# A Minibinder, One Variant at a Time

The target is a lipocalin-like domain-containing protein from Tenacibaculum.

Target sequence: MKKLKTLGVLLICLIVNISCSDNDSNVELSDKQNLTKKTWTFDKFKFLDSSNNNGKYTSEDFQNKVNTLYNSLTMEFNDSGKGTLKSNSSQLIKNFTWKLTDNKLEMTLPNPNEATDDVVTYNITINNSQLALTMTEELVIFINGDELNVRGLQYYK

Starting binder, the first parent: MKERRKKRREEIKKELENLPDAVASIALDIVYMMEGFSSLSEEEIKEIIKNAIKKYEEMKKKEKK

Structure prediction before any mutation:
Amino acid sequence: MKKLKTLGVLLICLIVNISCSDNDSNVELSDKQNLTKKTWTFDKFKFLDSSNNNGKYTSEDFQNKVNTLYNSLTMEFNDSGKGTLKSNSSQLIKNFTWKLTDNKLEMTLPNPNEATDDVVTYNITINNSQLALTMTEELVIFINGDELNVRGLQYYK
Amino acid sequence: MKERRKKRREEIKKELENLPDAVASIALDIVYMMEGFSSLSEEEIKEIIKNAIKKYEEMKKKEKK
Repeated sequence: MKKLKTLGVLLICLIVNISCSDNDSNVELSDKQNLTKKTWTFDKFKFLDSSNNNGKYTSEDFQNKVNTLYNSLTMEFNDSGKGTLKSNSSQLIKNFTWKLTDNKLEMTLPNPNEATDDVVTYNITINNSQLALTMTEELVIFINGDELNVRGLQYYK
Repeated sequence: MKERRKKRREEIKKELENLPDAVASIALDIVYMMEGFSSLSEEEIKEIIKNAIKKYEEMKKKEKK
């Protein structure tokens, strides 16, 4: 059978489905729709690299530390381009604006000490149950008194 | 932005030197985590210190069990 018949069948199916949007329970959500659908709670951290570790600590050491730091962290992204970061460990709430372009998430936060806002950028992978933020800059943490730089993936559920 | 954040973190570390080591360690962890997102105000730092003291006291209670 020729490609023309296959194309014609696809076009007919597309036309028939225009009026059935209310009955389609299998709609695949866009990344933006998945992002704004729920409050995201921190799940776990996966280590990628450290610019200053020099072989001292394992990936598990970094993962354990960041998991402890980010425990109970939540993010909410509103359709309006605003959002809320909440840390229960610090009892701080930070409001932000955000922009998603393809898989690049930019979060802009007010800087109380300067006129210029802070910008944090991630590459994201998301579905209806998991948000993965790949860090583009290192976080600074402490392990046994050592100040360490770390980059990784932050998973949210 | 990296050098500004490093200088800021060292200033905060100096402010915490007069606290008990365990309290200062808790506060530094939270400060560094939050500074990964946004610079902190003096009011936010005061709140972090207060919560670090509370968390330290809770940890002491668990150790007695």

Nothing here was tested at the bench: the structures and every effect on binding are model predictions.

Variant 1. Swap in Y32R and the binder is predicted to end up weaker than the parent. Residue 32 sits on the binder's second helix, where Y32 rests against the target's V140 and F142. The model does not place R32 with confidence, so its new contacts are unknown. A likely reason is that a charged arginine suits this nonpolar patch poorly. The parent stays as it was.

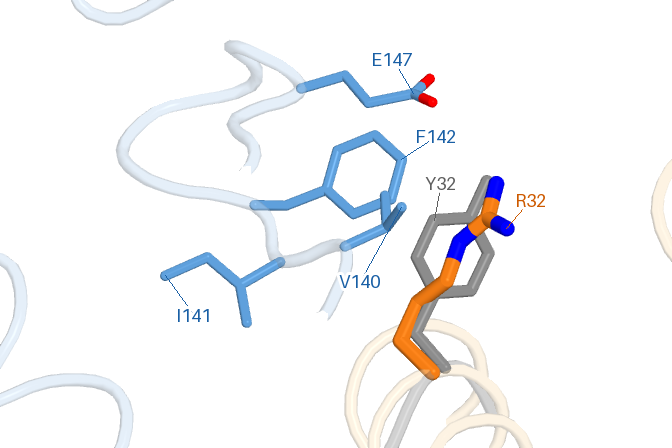
Y32R beside the target's V140, I141, F142 and E147, with the old side chain in gray, the new one in orange and the target's residues in blue. Only one of the repeated predictions is pictured each time, with dashes for its possible hydrogen bonds; the description keeps to bonds found in a majority of the models.

Variant 2. Predicted binding strength for the R8K/M33D/S39G variant seems far lower than for the parent. On the binder, R8 makes only slight contact with the target's N113, M33 lies against L69 and Y70, and the loop residue S39 hydrogen-bonds to N111 through its side chain and to D118 through its backbone. None of the three new residues is placed reliably. Putting a charged aspartate beside L69 may contribute, but the three substitutions cannot be separated. The parent is kept.

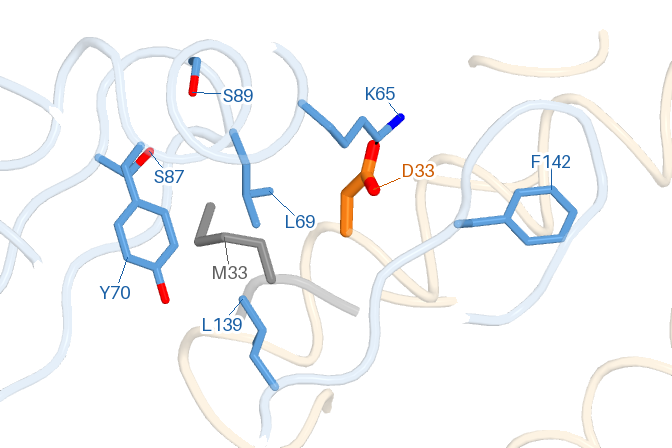
M33D near the target's L69, Y70 and S87.

Variant 3. R8S/Y32L/M33V is predicted to weaken binding. In the parent, Y32 covers the target's V140 and F142, M33 covers L69 and Y70, and R8 grazes N113. The new side chains have no dependable positions in the model. Leucine and valine are nonpolar but smaller than the residues they replace, so they may fill the surface less well; the trial does not show which substitution matters. None is carried forward.

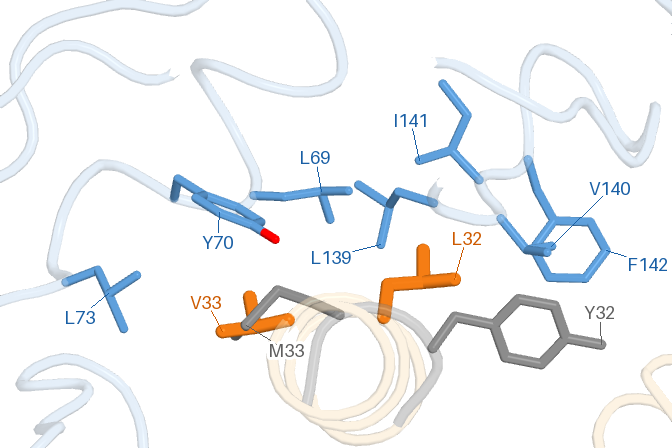
Y32L and M33V near the target's L69, Y70, V140 and F142.

Variant 4. With M34Q in place, the target is predicted to be engaged better than by the parent. On the second helix, M34 lies over the target's L92 and K94. Q34 keeps L92, gives up K94 and adds a side-chain hydrogen bond to the backbone of S90. That polar contact plausibly explains the gain. Elsewhere, the binder's N51 picks up a hydrogen bond to Q91, while R4 loses its salt bridge with D118. M34Q is carried forward, and this variant becomes the parent.

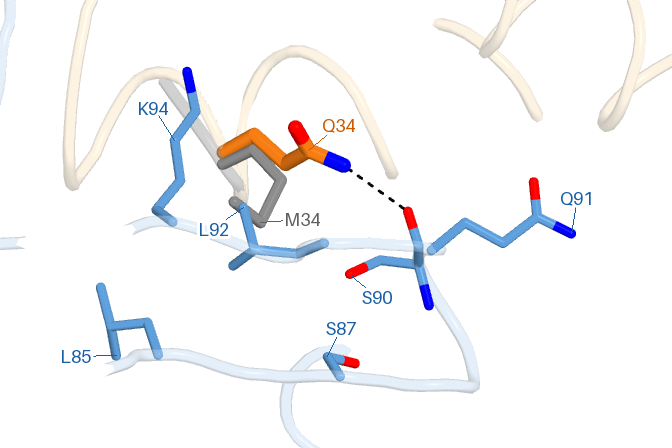
M34Q near the target's S90, Q91, L92 and K94.

Variant 5. The M1G variant is predicted to bind about on par with the parent. M1, at the start of the binder, has only a faint contact with the target's D118, and G1 has no lasting one. The binder's S38 also loses a hydrogen bond to K94. With so little contact at position 1 to begin with, a small effect is unsurprising. M1G is not carried forward.

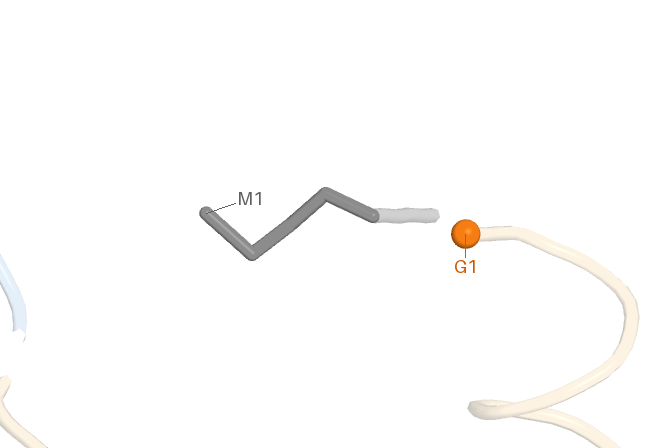
M1G at the start of the binder, with no target residue close enough to be drawn.

Variant 6. When M33Q/G36P/K65Q is introduced into the parent, predicted binding to the target is greatly weakened. The binder's M33 touches the target's Y70, L73 and L92, G36 lies lightly against V120 and L139, and the binder's own K65, its last residue, has no steady contact. The model is unsure where all three replacements sit. Proline commonly disrupts helices, and position 36 is in one, so G36P is a suspect, though not an isolated one. The parent is unchanged.

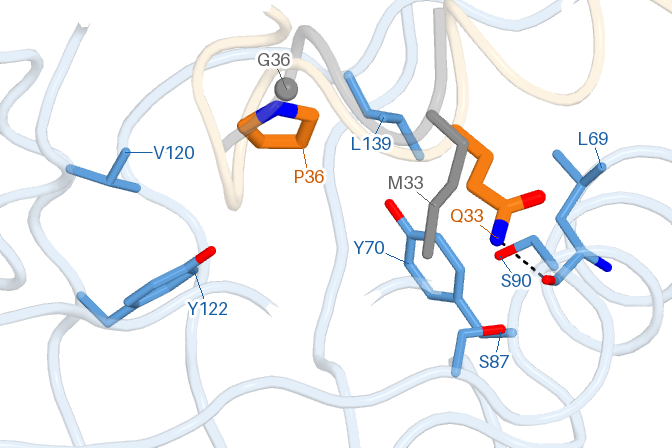
M33Q and G36P near the target's L69, Y70, V120 and L139.

Variant 7. Swap in R4E/Y32A/G36N and the binder is predicted to end up stronger than the parent. E4 replaces a salt bridge with the target's E114 by a like charge nearby. A32 still touches V140 and F142 but leaves E147. N36 rests on L139, and its side chain hydrogen-bonds to the backbone of V140. The binder's K2 also gains a salt bridge with E137, and R9 gains contact with F142. The new bond from N36 may help, but credit cannot be divided among the three. All are carried forward in the new parent.

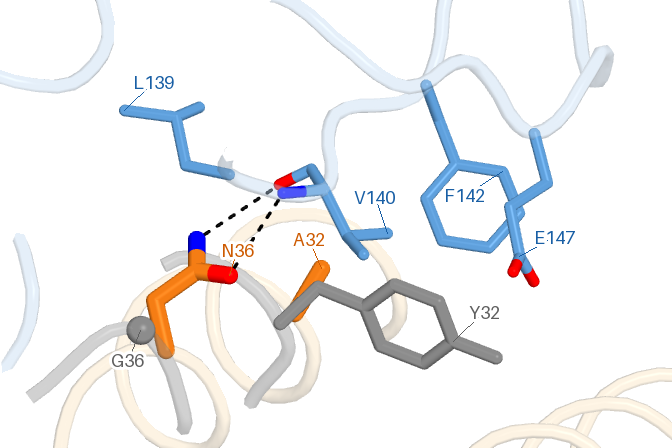
Y32A and G36N near the target's L139, V140, F142 and E147.

Variant 8. Predicted binding strength for the Q34T/N36I/S39H variant seems far lower than for the parent. T34 loses the hydrogen bond to the backbone of the target's S90 and keeps only a light touch on L92. I36 gains Y70 but gives up N36's bond to the backbone of V140. H39 trades hydrogen bonds to N111 and N113 for one to D118. The lost polar contacts are a reasonable explanation, with no single substitution to blame. The parent remains.

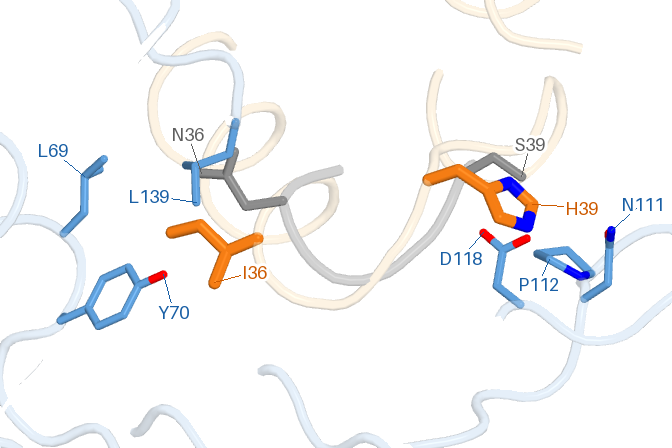
N36I and S39H near the target's Y70, N111, D118 and L139.

Variant 9. S38V is predicted to weaken binding greatly. S38, in the loop after the second helix, hydrogen-bonds to the target's K94; V38 only lies against it. Valine's side chain cannot hydrogen-bond, which may account for part of the loss. Even so, the neighboring F37 and S39 gain contacts with L73, N111 and D118, so the contacts do not fully explain so large a drop. S38 stays.

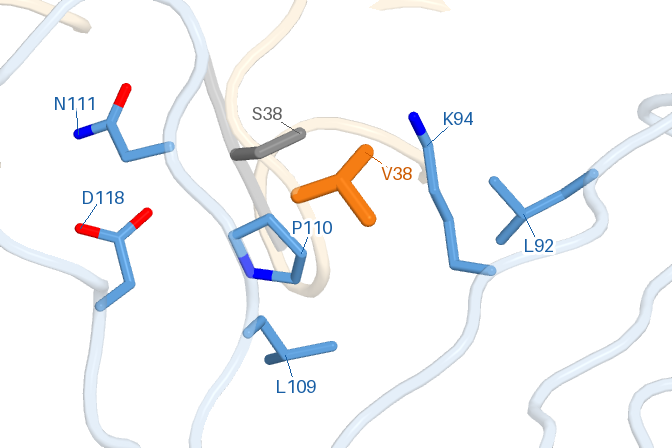
S38V near the target's K94, L109, N111 and D118.

Variant 10. With L28S/S39Q/N51M in place, the target is predicted to be engaged far worse than by the parent. S28 still touches the target's F142, but the binder's K13 no longer does. Q39 touches N111 and hydrogen-bonds to N113 through its side chain, yet S39's backbone bonds to both are lost. M51 rests on S90 instead of hydrogen-bonding to Q91, a bond methionine's nonpolar side chain is poorly suited to replace. Which substitution costs most is unresolved, and none is kept.

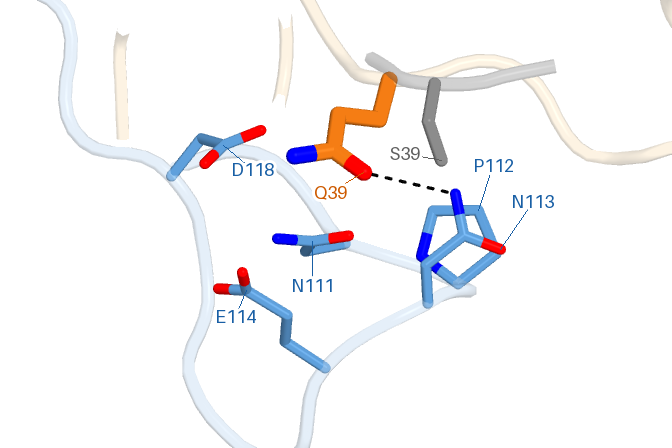
S39Q near the target's N111, N113, E114 and D118.

Variant 11. The R9G/S38N/E44R variant is predicted to bind far more weakly than the parent. R9, on the first helix, covers the target's V140 and F142 and forms a salt bridge with E147; G9 has no steady contact. N38 gains several contacts, including hydrogen bonds to N111 and to the backbone of L109 and P110. R44 lacks the hydrogen bond that E44 makes to N113. Losing R9's charge pairing is a plausible cause, but it is not isolated. The parent stands.

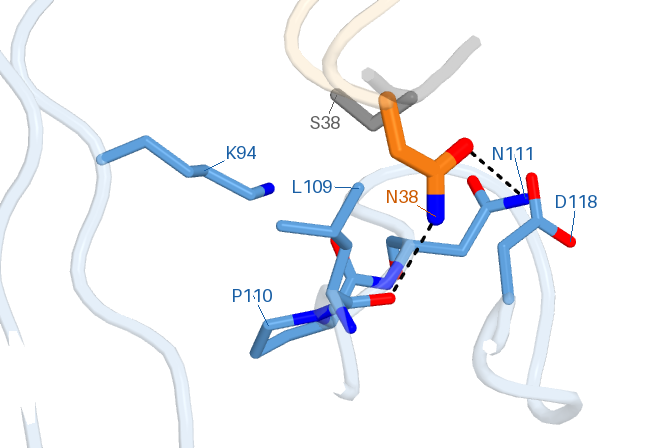
S38N near the target's K94, L109, P110 and N111.

Variant 12. When L28F is introduced into the parent, predicted binding to the target is weakened. On the second helix, both L28 and F28 rest against the target's F142, so the direct contact looks unchanged. The visible difference is that the binder's K13 leaves F142, perhaps because the bulkier phenylalanine displaces it. L28 is retained.

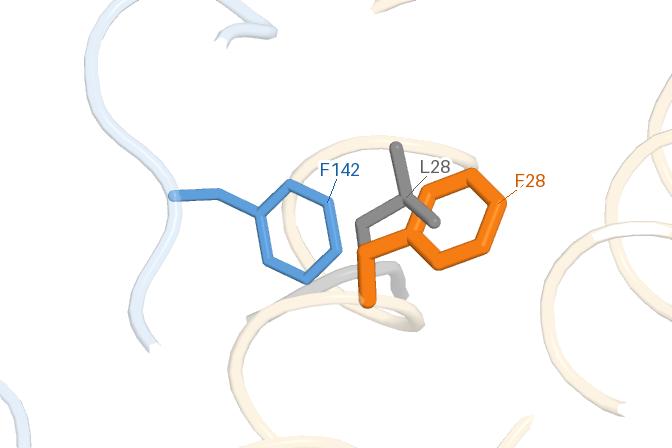
L28F beside the target's F142.

Variant 13. Swap in M33F and the binder is predicted to end up stronger than the parent. M33 touches only the target's Y70 here, whereas F33 reaches L69, Y70, S87, S90 and L92. The larger aromatic side chain probably covers this mostly nonpolar area more fully. The binder's S39 also gains a hydrogen bond to D118. M33F is carried forward, giving a new parent.

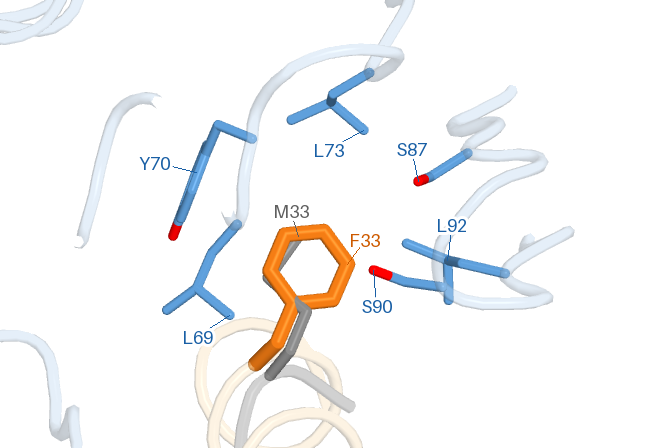
M33F near the target's L69, Y70, S87, S90 and L92.

Variant 14. Predicted binding strength for the S38T variant seems lower than for the parent. S38 now lies against the target's L109 and D118. T38 moves to K94 and hydrogen-bonds to D118 and the backbone of P110, but S39 loses its own bond to D118 and S41 leaves P112. Threonine's extra bulk may disturb the loop, offsetting its new bonds. S38 stays.

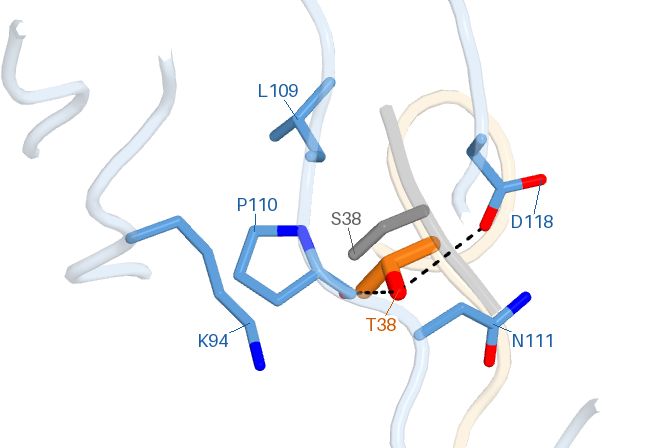
S38T near the target's K94, L109, P110 and D118.

Variant 15. K13Q/N36Q/S38A is predicted to weaken binding greatly. Q13 loses K13's contact with the target's F142. Q36 still touches L139 but no longer hydrogen-bonds to the backbone of V140. A38 keeps only light contact with K94, L109 and D118. Contact thins at all three positions, which fits the result without singling out a cause. None is carried forward.

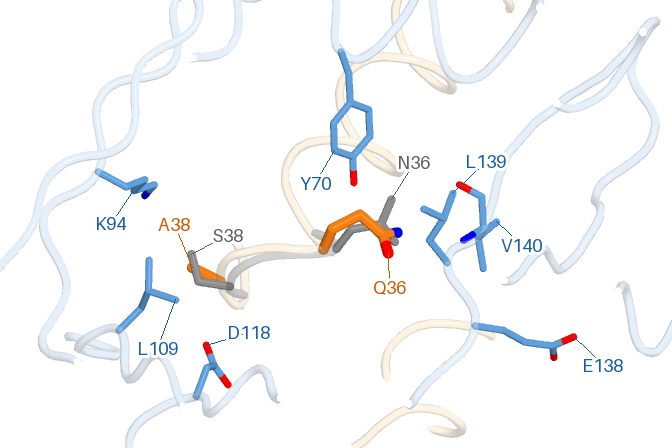
N36Q and S38A near the target's K94, L109, L139 and V140.

Variant 16. With Q34Y in place, the target is predicted to be engaged far worse than by the parent. Y34 still rests on the target's L92, but the side-chain hydrogen bond from Q34 to the backbone of S90 is gone. Losing that bond is a likely contributor. Q34 stays.

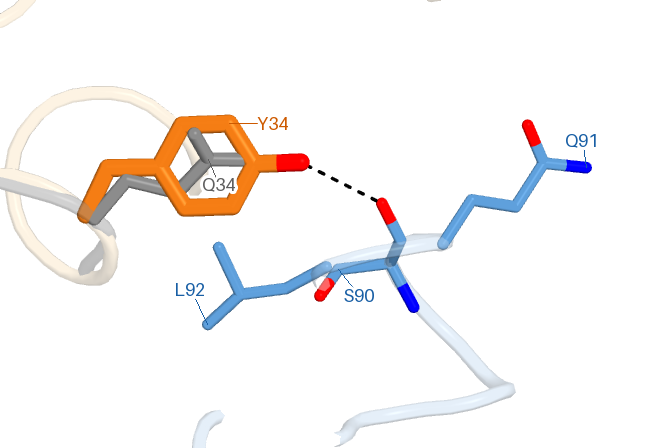
Q34Y near the target's S90, Q91 and L92.

The best design overall is therefore the M33F variant, which carries R4E, Y32A, M33F, M34Q and G36N and is predicted to bind far more strongly than the starting binder.

Final binder: MKEERKKRREEIKKELENLPDAVASIALDIVAFQENFSSLSEEEIKEIIKNAIKKYEEMKKKEKK

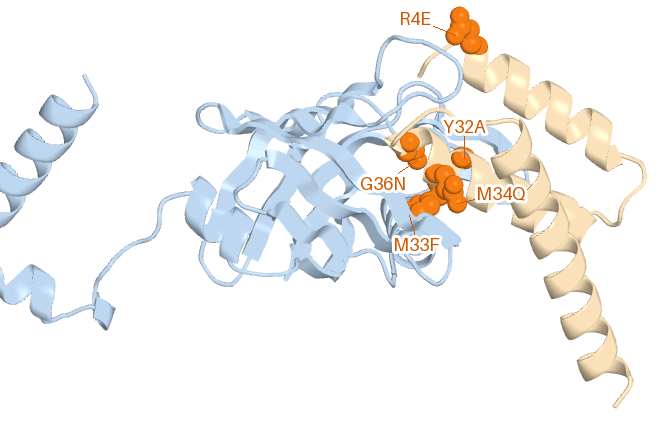
The whole final complex, with the target in pale blue, the binder in pale orange and the side chains that differ from the start as orange spheres.

What this target wants from a binder

The predictions favor a second helix that matches each patch of the target. Position 33 wants a large aromatic: phenylalanine spans L69, Y70 and L92, while aspartate, valine and glutamine appear only in losing combinations. Position 34 wants glutamine, which pairs with the backbone of S90 while touching L92; methionine and tyrosine are both predicted to do worse. At 32, near V140 and F142, avoid arginine; alanine is accepted in a winning combination. Asparagine at 36 belongs to that same combination, so its own value is likely but unproven. Leucine at 28 is preferred to phenylalanine.

In the loop, keep serine at 38. Valine and threonine each lose alone, and asparagine and alanine lose in company, even where new hydrogen bonds form. S39, R9, K13 and N51 also look worth keeping for their contacts with D118, E147, F142 and Q91, though they were changed only alongside other residues. Finally, more contacts do not guarantee a better prediction: what the substitution disturbs nearby may count too.